# A nanobody against a bacterial Rieske domain-containing protein

The surface this nanobody covers is a patch of short helix, strands and loops on its target, a bacterial Rieske domain-containing protein. Acidic side chains lie there among small nonpolar ones.

Target sequence: MNEYPRRDFLKLTSQALLAASGFLGLGGLLHYLNFSTQPQPQTRFDLGPAADFPVGSRTLLPDVPALLVHGESGFSALSLVCPHLGCTIEHSSGDGLTCPCHGSSFDADGMVQRGPAKQSLRSLRVEVTGDDQLHLFLS

Starting nanobody: EVQLVESGGGLVQPGGSLTLSCAASGFTVSAYPAAWYRQAPGKKRELVAWIFSSGNTNYMDSVKGRFTISRDNAKNSVYLQMNSLRAEDTAVYYCAANFDGTDSQSWGQGTLVTVSS

Co-folded model of the target and the binder:
Amino acid sequence: MNEYPRRDFLKLTSQALLAASGFLGLGGLLHYLNFSTQPQPQTRFDLGPAADFPVGSRTLLPDVPALLVHGESGFSALSLVCPHLGCTIEHSSGDGLTCPCHGSSFDADGMVQRGPAKQSLRSLRVEVTGDDQLHLFLS
Amino acid sequence: EVQLVESGGGLVQPGGSLTLSCAASGFTVSAYPAAWYRQAPGKKRELVAWIFSSGNTNYMDSVKGRFTISRDNAKNSVYLQMNSLRAEDTAVYYCAANFDGTDSQSWGQGTLVTVSS
Repeated sequence: MNEYPRRDFLKLTSQALLAASGFLGLGGLLHYLNFSTQPQPQTRFDLGPAADFPVGSRTLLPDVPALLVHGESGFSALSLVCPHLGCTIEHSSGDGLTCPCHGSSFDADGMVQRGPAKQSLRSLRVEVTGDDQLHLFLS
Repeated sequence: EVQLVESGGGLVQPGGSLTLSCAASGFTVSAYPAAWYRQAPGKKRELVAWIFSSGNTNYMDSVKGRFTISRDNAKNSVYLQMNSLRAEDTAVYYCAANFDGTDSQSWGQGTLVTVSS
């Protein structure tokens, strides 16, 4: 009469081992994929001395990508990732910004003027340190 | 004491060229970023060109390809070479040196550039 418990025990232990092996394999795969070949996203950019960006300047930062602005009230930045499908805005006419992928347009302050984008460009945080260095943050 | 003195302005015909000079005293010009601004009658002063402390140069779109900012460390001076001048370039041009990241700057007196037929 002990063959029920023995057969049930082998089935249960086999299922537990398969589940544990699957969990460990998935965990190992996720761990491997998480650190292996993908670059870590950069969330802070050191832009150098604030003095290099005079009042009135508008500087393209292609590595972010962003537009750094030293306006009348201080520093600000606009993301150059188009909110439609994530294309990078690479061209600047003197007054505005245009996405090359589908022709969305934005004014000098990043406000959407013409679709297909439905949202304005994201503002990015800029800080001036105690040593007069600029830091730009994606988050 | 810090001083900036602009010179080289004058009357020039459209399409002509002019070189502005900015003589600095009281500081070493190569140690700091420098810029040229201009102010047309009835308009706000606007940035034209600037040079980083590293020596790299930048320009506003309205003048890119026509103007060149440079400096001469031996003469402690900053220059603006203006080519292909247009009527809209008519303004008082100011040299500025930027010692930190604030809005306060050392300014010169300005030099008038008139582009007219």

Nothing here was measured in an assay: all structures and effects on binding are computed. Each round makes one or more swaps in the incumbent, the best design so far, and is judged against it. Residues are numbered sequentially along each chain, not by an antibody scheme.

## 1. D103L

How does D103L, in CDR3, affect binding? The starting design cannot be placed reliably on the target, so the aspartate's contacts are unknown.

The predicted effect is unfavourable: binding suffers. The variant cannot be placed either, so no contact explains the loss.

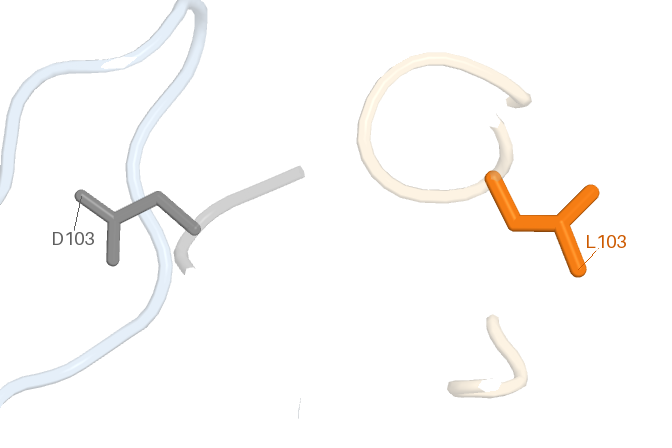
D103L is shown with the old side chain gray and the new one orange; target residues, blue in other close-ups, are too distant to draw. The close-ups each come from a single predicted structure, whose polar contacts are dashed; some don't hold up in repeat predictions, and the text doesn't count them.

## 2. W50F

Does W50F, which shrinks a CDR2 tryptophan with no established partners, weaken or strengthen binding?

It weakens predicted binding. The pose remains uncertain, though the indole's size or its hydrogen-bond donor may be missed.

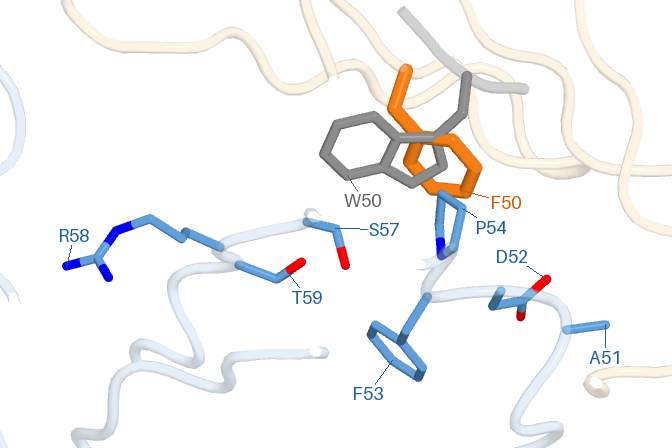
W50F is shown with target residues including D52, P54 and S57.

## 3. A35L

Does the nanobody hold on more tightly with A35L, which enlarges a CDR1 alanine whose contacts are unknown?

Seemingly not; its modelled grip loosens. Leucine may be too bulky, but there is no dependable pose to confirm that.

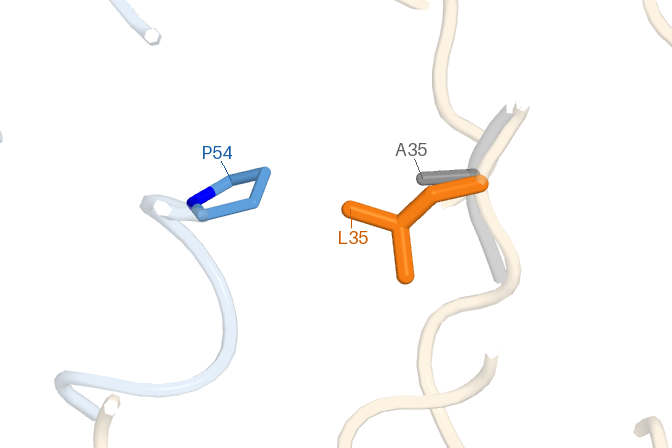
A35L appears beside target P54.

## 4. S53R

Is S53R, at a CDR2 serine with no known partner, expected to keep, gain or lose binding?

It is likely to keep it. The added positive charge does not settle the pose, and the swap is not retained.

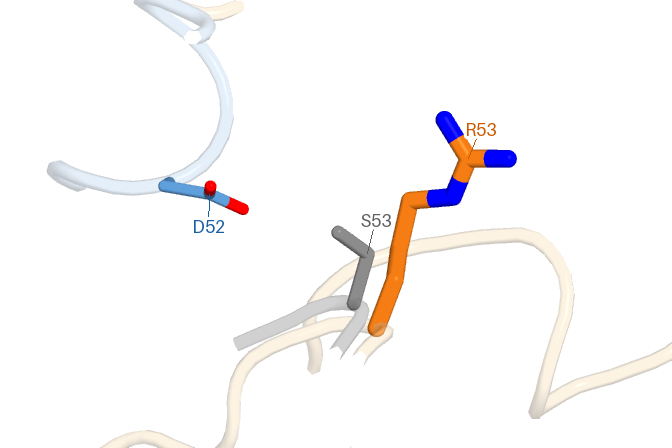
S53R appears beside target D52.

## 5. G101M

Consider G101M, at a CDR3 glycine whose contacts are unresolved. Does it raise, lower or preserve binding?

It lowers predicted binding, and the starting design remains the incumbent. With the placement still uncertain, the cause is unclear.

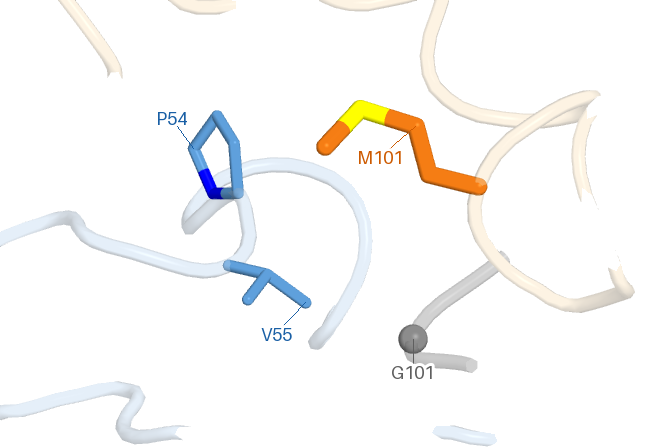
G101M is shown with target P54 and V55.

## 6. F52N

What is the effect of F52N, which replaces a CDR2 phenylalanine with no established contacts?

It is strongly favourable: predicted binding improves greatly, and this variant becomes the incumbent. The nanobody now takes a well-defined pose, with its N52 resting against target D52. A compact polar amide probably suits that acidic neighbour better than a large hydrophobic ring.

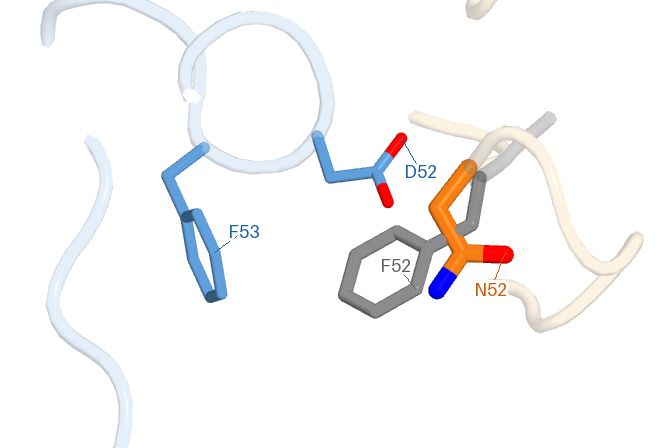
F52N is shown with target D52 and F53.

## 7. P33R

In CDR1, P33 lies against target A51 and D52. Does P33R weaken or strengthen binding?

It weakens predicted binding severely, and the defined pose is lost. Although arginine complements the target's nearby negative charge, it is probably too long to fit against this short helix.

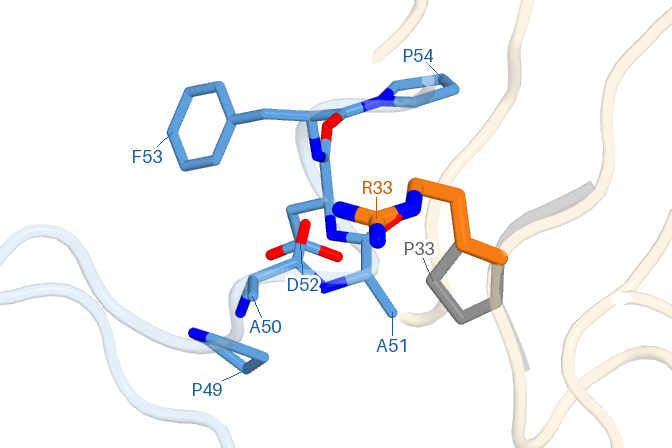
P33R is shown with the target stretch from P49 to P54.

## 8. W50S

The nanobody's W50 hydrogen-bonds to the backbone of target D52 and leans on target P54 and S57. Does the W50S variant hold on more tightly?

Seemingly not; its modelled grip loosens drastically, leaving no reliable placement. Serine presumably can neither cover the same surface nor reach the backbone. The loss with phenylalanine in round 2 also suggests that the whole indole matters.

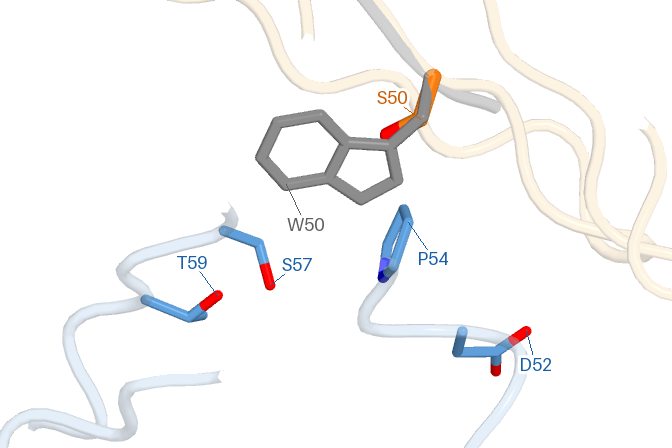
W50S is shown with target D52, P54, S57 and T59.

## 9. P33F

Should P33F, which replaces the proline touching target A51 and D52, keep, gain or lose binding?

It is likely to lose a great deal. The complex no longer has a clear arrangement. Phenylalanine shares arginine's bulk but not its charge, which points to crowding as the common problem.

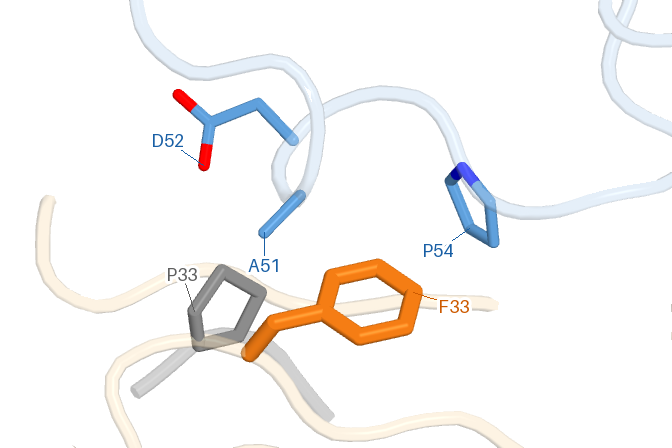
P33F appears with target A51, D52 and P54.

## 10. P33Y

Consider P33Y, at the same proline beside target A51 and D52. Does it raise, lower or preserve binding?

It lowers predicted binding, though a defined pose survives. The tyrosine touches target A51, D52, F53 and P54. Elsewhere, nanobody Y32 meets target A51, and nanobody D61 hydrogen-bonds to the backbone of target G94.

However, the salt bridge from nanobody K44 to target E72 disappears, as does the bond from nanobody W50 to the backbone of target D52. Accommodating the ring seems to shift the binder, trading useful contacts for poorer ones.

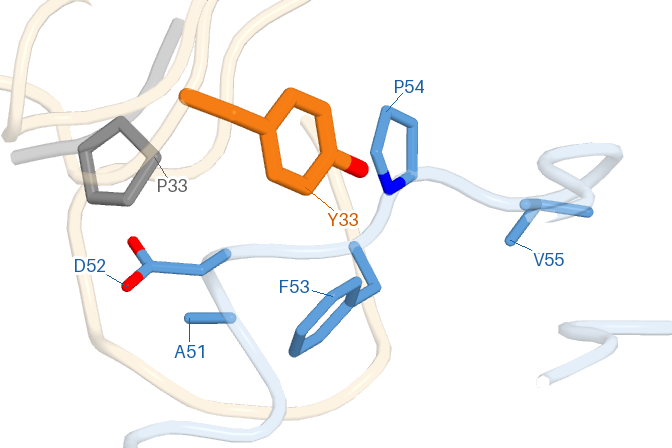
P33Y is shown with the target stretch from A51 to V55.

## 11. G101N

How does G101N affect binding, given that the incumbent's glycine has no lasting contact with the target?

The predicted effect is neutral: binding is essentially unaltered, and glycine stays. Asparagine reaches target A50 and V128, but a polar amide may gain little from these nonpolar neighbours.

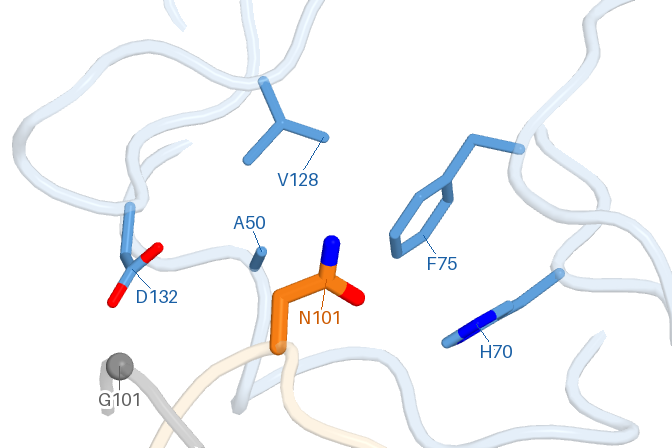
G101N is shown with target A50, H70, F75, V128 and D132.

## 12. A34M, W50F and N98L

Do A34M, W50F and N98L together weaken or strengthen binding? In CDR1, A34 makes no persistent contact. Nanobody W50 bonds to the backbone of target D52 and covers target P54 and S57, while N98, in CDR3, touches target A51 and hydrogen-bonds to its backbone.

They weaken predicted binding sharply, and the pose becomes uncertain. Removing both backbone-binding side chains is a plausible cause. W50F was already unfavourable alone in the starting design, but each swap's share here is unknown.

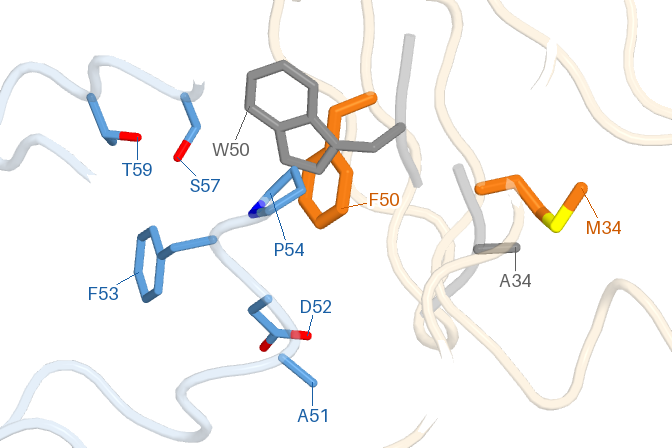
W50F and A34M are shown with target residues including A51, D52, P54 and S57.

## 13. P33A

Does the nanobody hold on more tightly with P33A, at the proline that meets target A51 and D52?

Seemingly yes: predicted binding improves, and P33A joins F52N in the incumbent. Alanine only grazes those two residues, but nanobody A35 and N98 now both touch target P54. The smaller side chain may let its neighbours settle closer, consistent with the losses from arginine, phenylalanine and tyrosine.

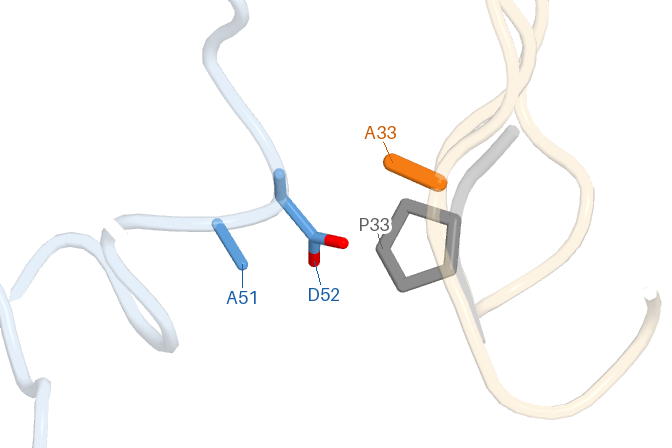
P33A appears beside target A51 and D52.

## 14. D103P

Nanobody D103 now rests against target V55 and hydrogen-bonds to target H70. Is D103P expected to keep, gain or lose binding?

It is likely to lose binding. Proline retains the valine contact but not the histidine bond, and the backbone of nanobody G101 loses its hydrogen bond to target D132. Like leucine in round 1, proline lacks a polar side chain, which this position may need. Its ring may also reshape the loop.

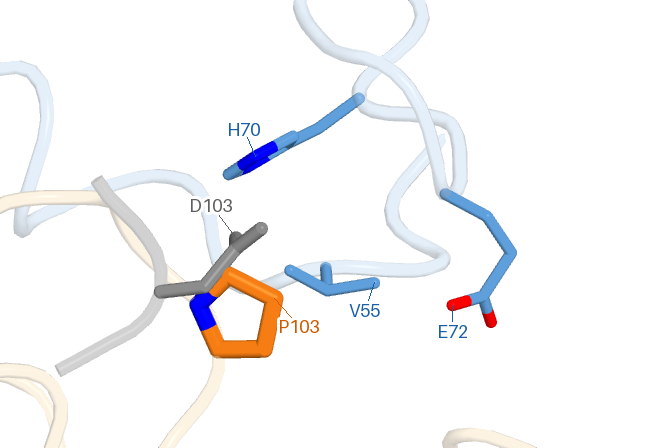
D103P is shown with target V55, H70 and E72.

## 15. A33D, D100M and D103M

What is the combined effect of A33D, D100M and D103M? Nanobody A33 brushes target A51 and D52. In CDR3, D100 sits near the similarly charged target D132, while D103 engages target V55 and H70.

It is strongly unfavourable: predicted binding suffers badly, and no dependable pose remains. The new aspartate could repel target D52, and methionine cannot be expected to replace the bond to target H70, but no single swap can be blamed.

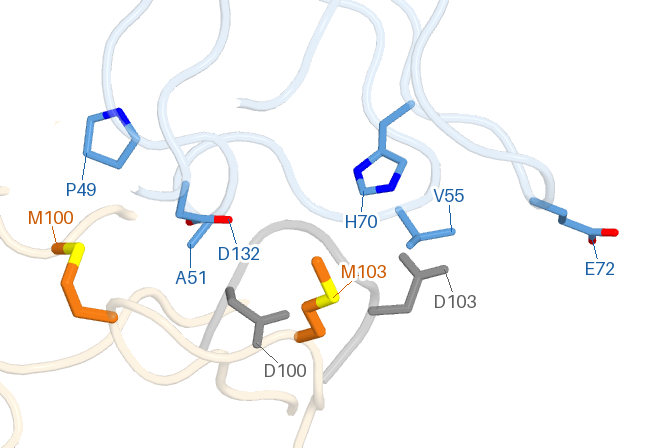
D103M and D100M are shown with target residues including V55, H70 and D132.

## 16. D100R

Does D100R, which reverses the nanobody's negative charge near target D132, weaken or strengthen binding?

Neither; predicted binding is steady, and the incumbent stands. Arginine lies against target D131 and D132 and hydrogen-bonds to the former's backbone. The cost of ordering and desolvating a long charged side chain may offset these contacts.

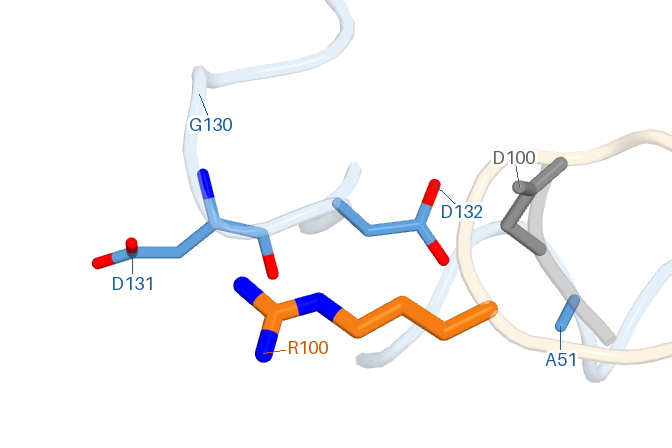
D100R is shown with target A51, G130, D131 and D132.

## 17. A31K, A34M and D100R

Consider A31K, A34M and D100R together. Neither CDR1 alanine consistently touches the target, and nanobody D100 still lies near target D132. Do these swaps raise, lower or preserve binding?

They raise predicted binding, and all three are carried forward. Nanobody R100 hydrogen-bonds to the backbone of target G130 and touches target D132, while the backbone of nanobody G101 gains a bond to target H70. The new K31 and M34 make no lasting target contact.

Since D100R alone was neutral, the gain seems to require one or both CDR1 swaps, perhaps together with the arginine. The contacts do not show how they help.

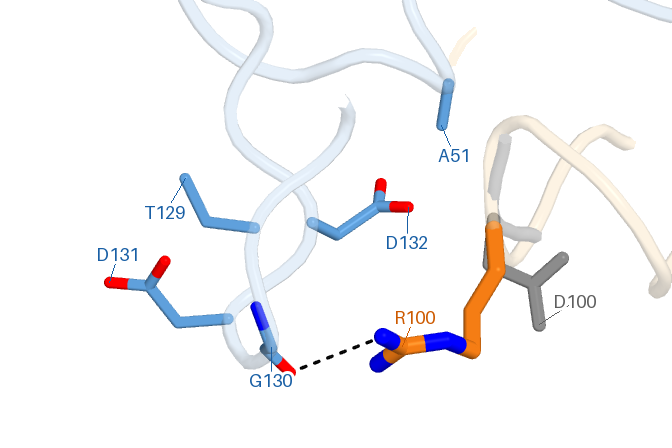
D100R is shown with target A51 and the stretch from T129 to D132.

## What does this target want from a binder?

The best design of the series carries A31K, P33A, A34M, F52N and D100R. It has a confidently modelled interface and is predicted to bind far better than the start.

Its sequence: EVQLVESGGGLVQPGGSLTLSCAASGFTVSKYAMAWYRQAPGKKRELVAWINSSGNTNYMDSVKGRFTISRDNAKNSVYLQMNSLRAEDTAVYYCAANFRGTDSQSWGQGTLVTVSS

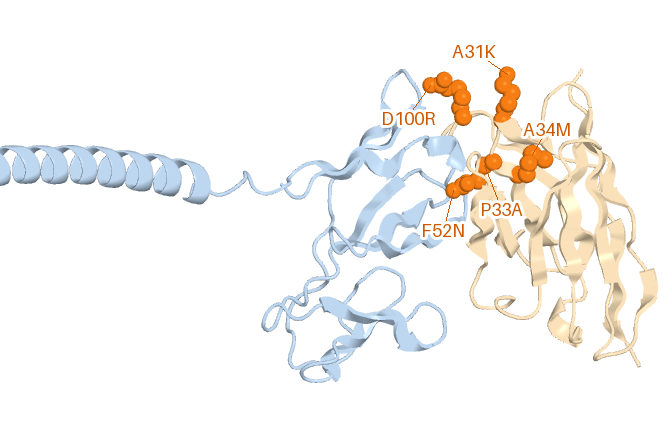
The whole final complex is shown with the target pale blue, the nanobody pale orange and the side chains that differ from the start as orange spheres.

The predictions favour a close fit along the target stretch from A51 to S57, secured by hydrogen bonds to its backbone. Nanobody N98 bonds to target A51, W50 to target D52, and framework Y37 to target V55. Nanobody A35, L47, W50 and N98 gather around target P54, while the compact, polar N52 and S53 of CDR2 meet target D52.

Beside this core, CDR3 residues R100, G101 and T102 reach target H70, V128, G130 and D132. Framework K44 forms a salt bridge with target E72, and framework D61 bonds to target H91, although no swap tests the framework directly.

On the nanobody, the predictions favour tryptophan at 50, asparagine over phenylalanine at 52, small alanines at 33 and 35, and aspartate at 103. They disfavour bulk at 33, a smaller side chain at 50, methionine at 101 and nonpolar replacements at 103. Arginine at 53 or 100 is tolerated, but on this acidic surface neither added positive charge nor extra contact is enough to ensure better predicted binding.